# Designing a minibinder for a phage tail terminator

The target is a tail terminator from an unclassified member of the Caudoviricetes, the tailed phages. The sequence used may cover just one domain.

Target sequence: MSFPDPTVTARAYLTPRLDAPVFLDEPDSDTYDYREPCVIINDVGSRVLYQGVFLDAFLHFDVRGVSRETCEILAGRVRDLMNAWESVDSSVVIQDGKDFPKWSPEADRRIPAYEFSFRAWLRPSTK

The site consists mostly of strands and loops, where hydrophobic and aromatic side chains lie among charged ones. The binder is a 72-residue helical miniprotein that initially has no reliable placement on the target.

Starting binder: SKKELDIEVYEELLDMFEKIKNGELTAEEIRDFLLIAEIFAVIRAKVGPVPGVEDIDSEVKEAKEILEKLEQ

Predicted starting complex, target first:
């Protein structure tokens, strides 16, 4: 009995609904133009509850773009989509998307970015 | 379906509660019971009454009392 990785599940939900790519790790600078928008999903503390009754998923979204304005727009779109996840995916039992996107640029490379956290409880895929 | 999930969670909670009463679960596992019970209440609020599924308010209260004694 196992759960799929919640970042994999979230990426699968977002990818067909966004024009920007969704990554599960920092993209290699050799293969991705950092000037193009993207979304990076990280697991920041997900925990399986007693014998797999639920997965308590804790996710972080890093939303990058070419400017502060485009990042803000994309981050809002991503947040809106994640807040609709429960209504689309029956494995999502409950979600808490109250965290609002915050300006969080990468200083060294001067990459515009917004970030927010998201929590959801997922049912097991095979229980 | 959400109704099938409600039944499955209810049955799991009752099984866990029997183990809590028998002293077979750790304090951490009792905390998991309480968190799952909160999720169960939210599911029930969304799906409404399901035949054969009851609230577990008394079980939650008793589990909290047992947990408090374990942590004294």
């Amino acid at each position: 009995m196992s759960f799929p990785d919640p970042t994999v599940t979230a990426r699968a939900y977002l990818t067909p609904r966004l024009d920007a790519p969704v990554f599960l790790d920092e993209p290699d600078s050799d293969t991705y133009d950092y000037r193009e928008p993207c979304v990076i999903i990280n697991d920041v503390g997900s925990r399986v509850l007693y014998q797999g009754v639920f997965l308590d998923a804790f996710l972080h979204f890093d939303v990058r773009g070419v400017s502060r304005e485009t990042c803000e727009i994309l981050a809002g779109r991503v947040r809106d989509l994640m807040n609709a996840w429960e209504s689309v995916d029956s494995s999502v039992v409950i979600q808490d998307g109250k965290d609002f996107p915050k300006w969080s640029p990468e200083a060294d490379r001067r990459i515009p970015a917004y970030e927010f956290s998201f929590r959801a409880w997922l049912r097991p895929s095979t229980k | 379906s959400k109704k099938e999930l409600d039944i499955e969670v209810y049955e799991e909670l009752l099984d866990m509660f029997e183990k809590i009463k028998n002293g077979e679960l750790t304090a951490e596992e009792i905390r998991d019971f309480l968190l799952i019970a909160e999720i169960f209440a939210v599911i029930r609020a969304k799906v409404g009454p399901v035949p054969g599924v009851e609230d577990i308010d008394s079980e939650v209260k008793e589990a909290k009392e047992i947990l408090e004694k374990l942590e004294q």

All structures and binding outcomes here are computed predictions, not measurements. Each variant makes swaps in the binder and is compared with the current lead, the best design so far.

## Variant 1

Problem: What follows from Leu5Lys in helix 1 and Lys46Ile in helix 2?

Solution: The variant ranks worse and is dropped. The swaps move a positive charge between helices, but neither design docks convincingly, so contacts cannot explain the decline.

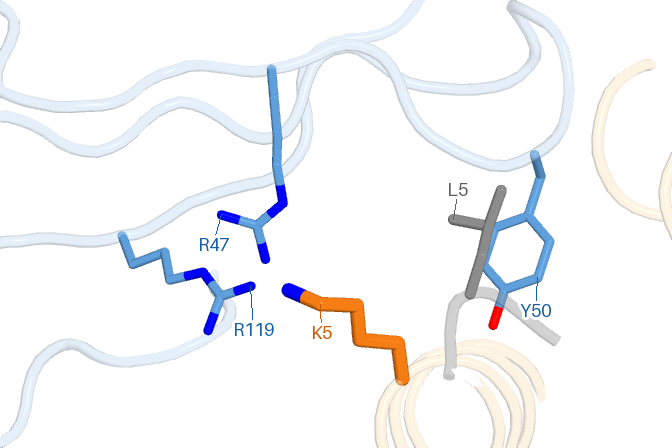
Leu5Lys near target Arg47, Tyr50 and Arg119, with the old binder laid onto the new pose (old side chain gray, new orange, target residues blue). Throughout, dashed lines are the polar contacts of just the one model drawn; some don't hold up in repeat predictions, and the text doesn't count them.

## Variant 2

Problem: How do Met16Arg in helix 1 and Ile39Thr in helix 2 fare?

Solution: They are predicted to be harmful. Both trade hydrophobic side chains for polar ones, though the binder's placement remains too uncertain to reveal a cause.

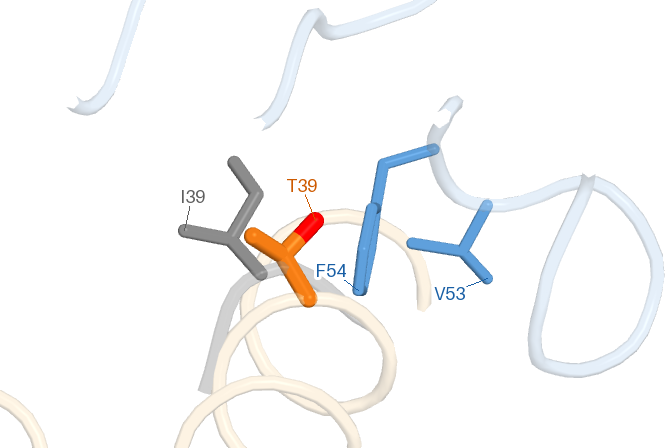
Ile39Thr near target Val53 and Phe54, with the old binder laid onto the new pose.

## Variant 3

Problem: What about Leu5Phe and Lys19Ser, both in helix 1?

Solution: This variant ranks worse than the start. Adding a ring and removing a charge yields no dependable interface to interpret.

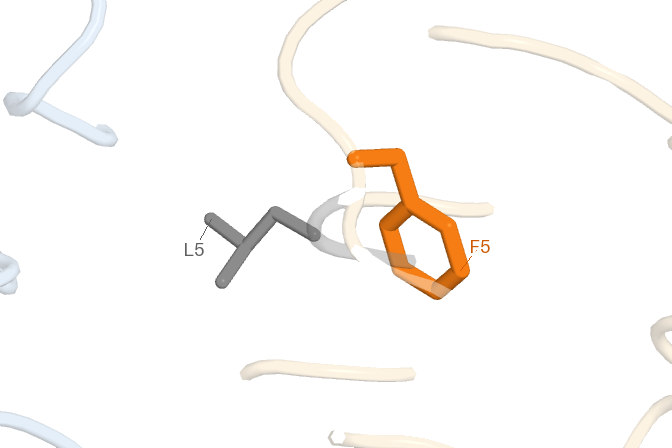
Leu5Phe, with the old binder laid onto the new pose and no target residue near enough to draw.

## Variant 4

Problem: What do Asp32Glu and Ile36Leu do in helix 2?

Solution: They are predicted to be harmless, ranking about the same. Both preserve side-chain character, and docking stays unresolved. The start remains the current lead.

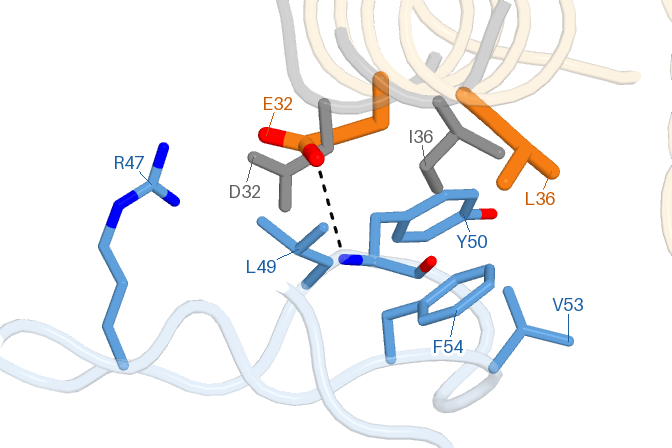
Asp32Glu and Ile36Leu near target Arg47, Leu49, Tyr50, Val53 and Phe54.

## Variant 5

Problem: How does the binder respond to Leu5Met in helix 1 and Leu70Val in helix 3?

Solution: The modelled interface improves greatly, and both swaps enter the current lead. The binder now has a defined position, with Met5 nestled against target Phe54, Ser91, Val93 and Arg123. Flexible, unbranched methionine may fit there better than leucine. Val70 makes no lasting target contact, but an indirect contribution cannot be excluded.

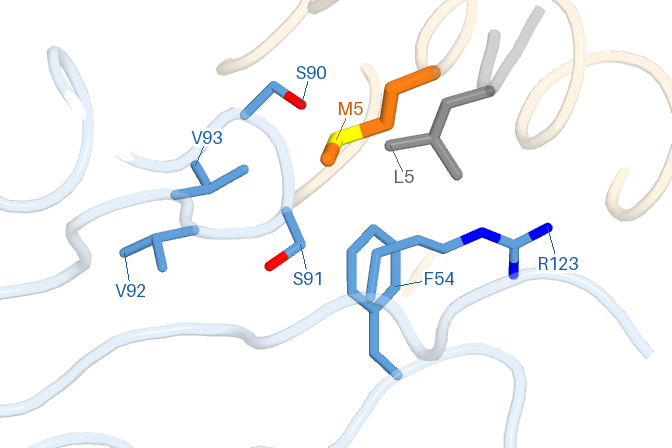
Leu5Met among target Phe54, Ser91, Val93 and Arg123.

## Variant 6

Problem: What happens with Leu25Met in a loop and Phe40His in helix 2?

Solution: The variant ranks far worse and loses its defined position. In the current lead, Leu25 rests against target Tyr50, while Phe40 has no consistent target partner. A more polar histidine might disturb the binder's own packing, but either swap could be responsible.

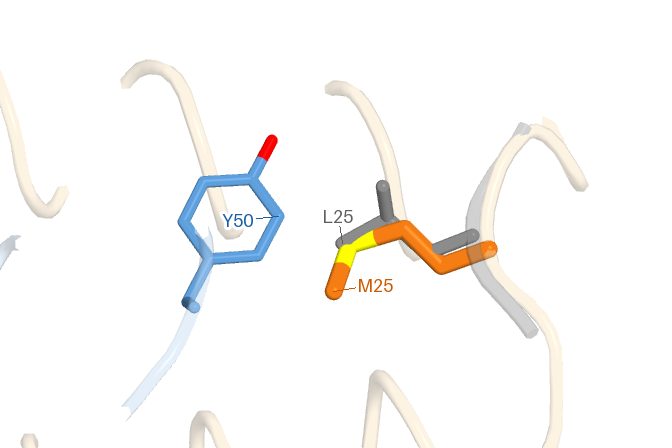
Leu25Met beside target Tyr50, with the variant laid onto the earlier pose.

## Variant 7

Problem: Where do Ile39Met and Val42Tyr in helix 2 leave the design?

Solution: The modelled interface deteriorates sharply. Ile39 had lain against target Phe54 and Trp121, and Val42 against Trp121; now docking is uncertain. These aromatic surfaces may suit compact, branched side chains better than longer or bulkier ones.

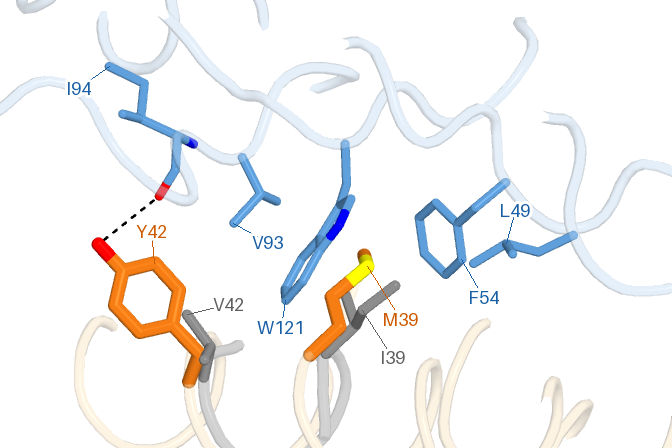
Ile39Met and Val42Tyr near target Leu49, Phe54, Val93, Ile94 and Trp121.

## Variant 8

Problem: What is the effect of Lys19His in helix 1 and Lys46Ala in helix 2?

Solution: The pair is predicted to be very harmful, leaving no reliable complex. In the current lead, Lys19 hydrogen-bonds to target Tyr50 and Lys46 forms a salt bridge with target Glu86. Histidine may lack the reach for the former, and alanine has no charge for the latter.

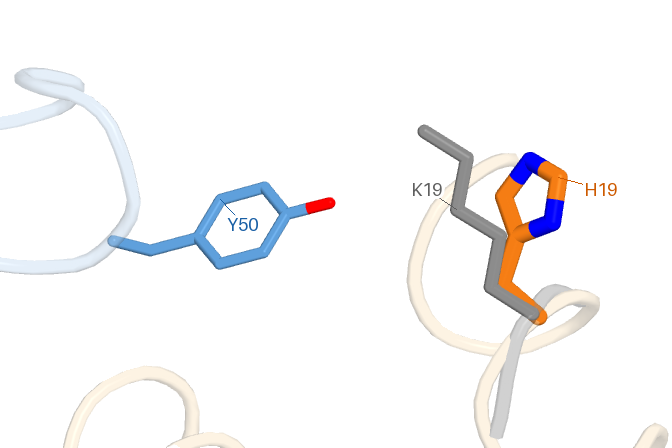
Lys19His beside target Tyr50, with the variant laid onto the earlier pose.

## Variant 9

Problem: How do Met5Tyr in helix 1 and the loop swap Leu25Lys perform?

Solution: The variant ranks far worse, with no settled placement. A rigid tyrosine may not fit Met5's niche by target Phe54 and Val93, and lysine may replace Leu25's hydrophobic contact with target Tyr50 poorly.

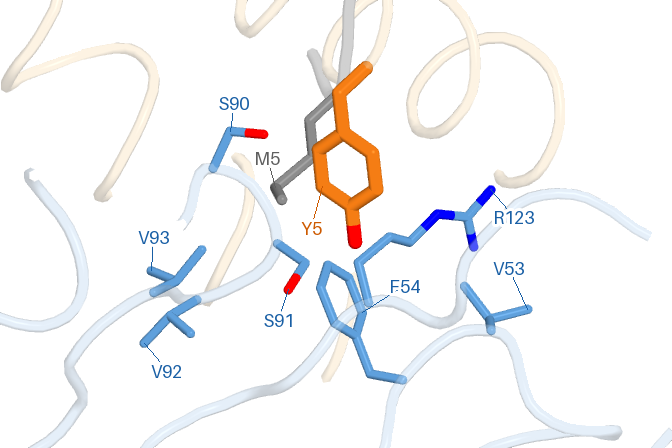
Met5Tyr near target Phe54, Ser91, Val93 and Arg123, with the variant laid onto the earlier pose.

## Variant 10

Problem: What if Met5Leu restores the original residue while Glu28Asp shortens a side chain in helix 2?

Solution: The modelled interface deteriorates severely, and docking becomes unclear. Glu28 had only grazed target Arg47, whereas Met5 sat among target Phe54, Ser91, Val93 and Arg123. Together with variant 5, this suggests that methionine matters, although neither variant isolates it.

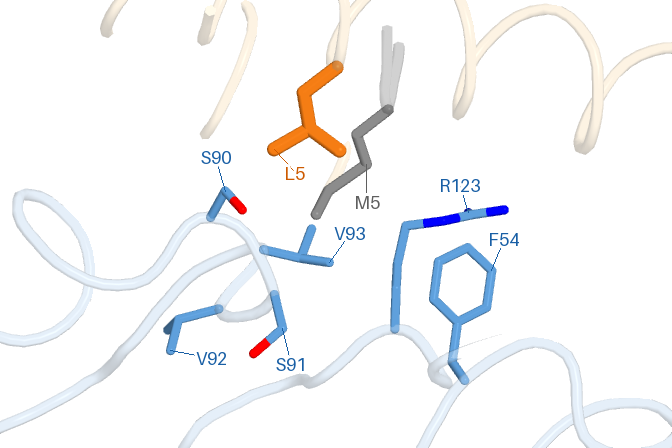
Met5Leu among target Phe54, Ser91, Val93 and Arg123.

## Variant 11

Problem: What comes of pairing the loop swap Leu25Met with Ala41Gly in helix 2?

Solution: This variant ranks far better and becomes the current lead, carrying both swaps forward. Met25 leans on target Tyr50 as leucine did, and neither Ala41 nor Gly41 steadily touches the target, so the contacts do not explain the gain. Since Leu25Met also appeared in variant 6, the accompanying swaps separate the two outcomes.

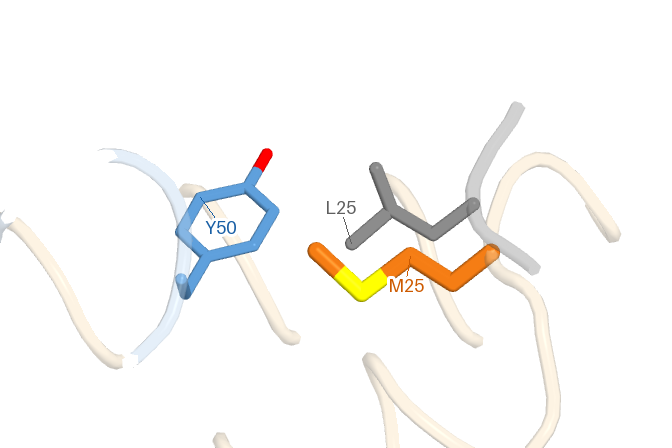
Leu25Met beside target Tyr50.

## Variant 12

Problem: How do Met25Ala in the loop and Ile36Phe in helix 2 affect the design?

Solution: They are predicted to be strongly harmful, and the binder no longer docks reliably. Alanine probably falls short of target Tyr50, which Met25 reached. Phenylalanine may crowd the spot where Ile36 met target Leu49, Val53 and Phe54.

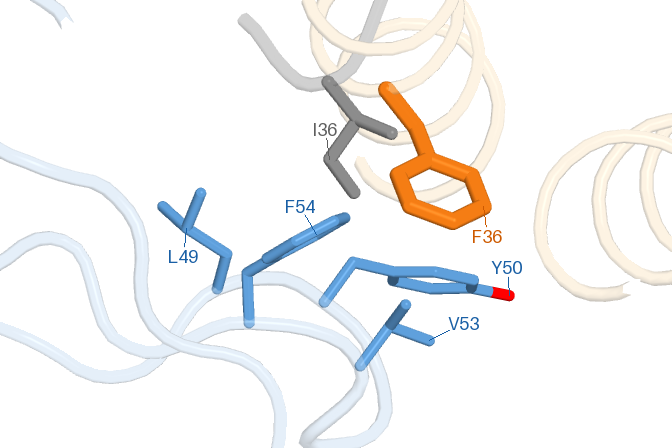
Ile36Phe near target Leu49, Tyr50, Val53 and Phe54.

## Variant 13

Problem: What do Ser1Asp at the N-terminus and Lys19Tyr in helix 1 bring?

Solution: The design ranks far worse, and its placement is doubtful. Ser1 had merely brushed target Ser90, so replacing Lys19, a hydrogen-bond partner of target Tyr50, seems the likelier cause. The added negative charge could also contribute.

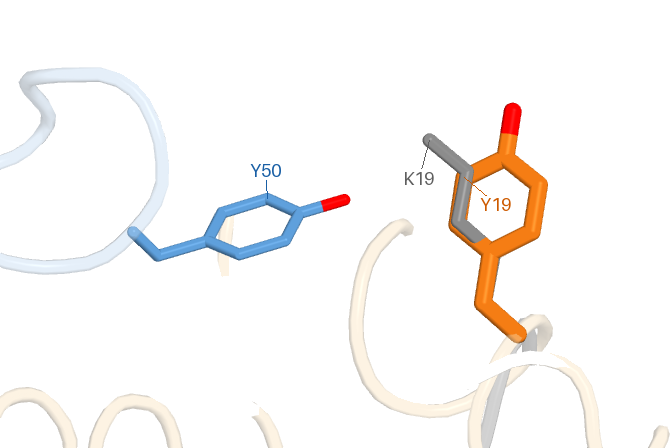
Lys19Tyr beside target Tyr50, with the variant laid onto the earlier pose.

## Variant 14

Problem: How does a binder with Met16Leu in helix 1 and Leu35Thr in helix 2 compare?

Solution: It ranks far worse, although Leu16 retains the contact with target Tyr50 and Thr35 the one with target Leu49. Elsewhere, binder Lys2 gains a hydrogen bond to the backbone of target Ser90, and binder Glu12 exchanges packing against target Val53 for a salt bridge with Arg123. The contacts offer no clear explanation, though small, polar threonine may cover Leu49 less well.

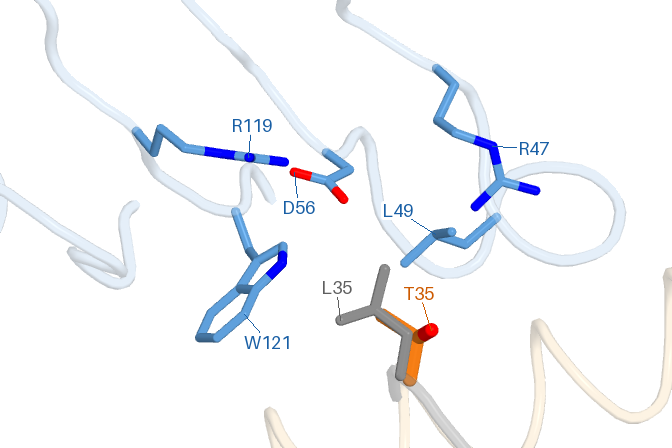
Leu35Thr near target Arg47, Leu49, Asp56, Arg119 and Trp121.

## Variant 15

Problem: What results from Lys19Met in helix 1 and Leu35Val in helix 2?

Solution: The modelled interface deteriorates greatly, leaving no trustworthy arrangement. Methionine lacks the amino group that Lys19 offered target Tyr50. Valine, like threonine, is shorter than Leu35 and may reach target Leu49 less well.

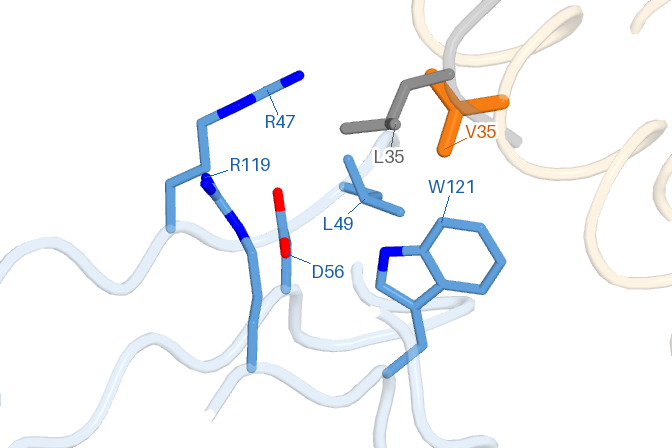
Leu35Val near target Arg47, Leu49, Asp56, Arg119 and Trp121.

## Variant 16

Problem: What do Met16His in helix 1 and Ile43Val in helix 2 change?

Solution: Together they are predicted to be very harmful, and the docking loses definition. Met16 had pressed against target Tyr50, and Ile43 against target Val93. Both swaps reduce hydrophobic surface, which may loosen that packing.

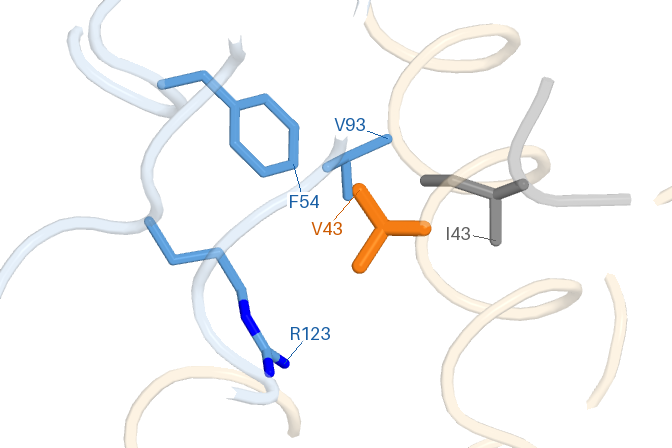
Ile43Val near target Phe54, Val93 and Arg123.

## What the target wants

The best design is variant 11, which ranks far better than the start and has a confidently predicted interface. It carries Leu5Met, Leu25Met, Ala41Gly and Leu70Val.

Final binder: SKKEMDIEVYEELLDMFEKIKNGEMTAEEIRDFLLIAEIFGVIRAKVGPVPGVEDIDSEVKEAKEILEKVEQ

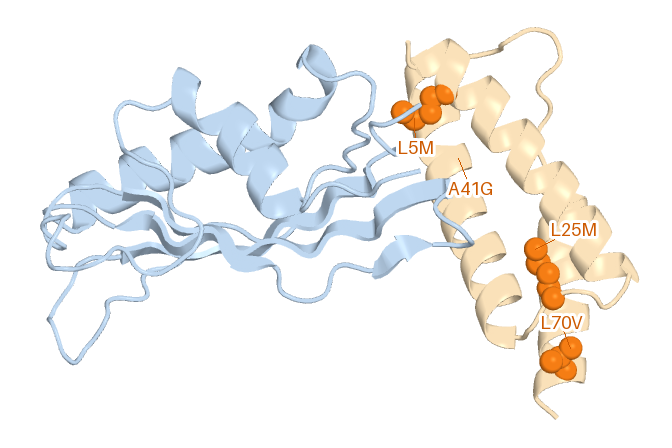
The final complex, with the target pale blue, the binder pale orange and side chains that differ from the start as orange spheres.

The predictions favor an aliphatic face on binder helix 2, where Leu35, Ile36, Ile39, Val42 and Ile43 cover target Leu49, Val53, Phe54, Val93 and Trp121. They also favor a flexible Met5 beside target Phe54 and Val93. Around target Tyr50, they favor hydrophobic Met16 and Met25 with a hydrogen-bonding Lys19.

Complementary charges complete the modelled interface: binder Glu8 pairs with target Arg123, binder Glu28 and Asp32 with target Arg47, and binder Lys46 with target Glu86. Binder Lys2 and Lys46 also hydrogen-bond to the target backbone at Val92 and Ile94, respectively.

Because the swaps came in pairs, preferences at single positions remain inferences. Within that limit, the predictions favor keeping the binder's Lys19 and Lys46, avoiding aromatic rings at positions 5, 36 and 42, and avoiding shorter or more polar side chains at 16, 25, 35 and 43.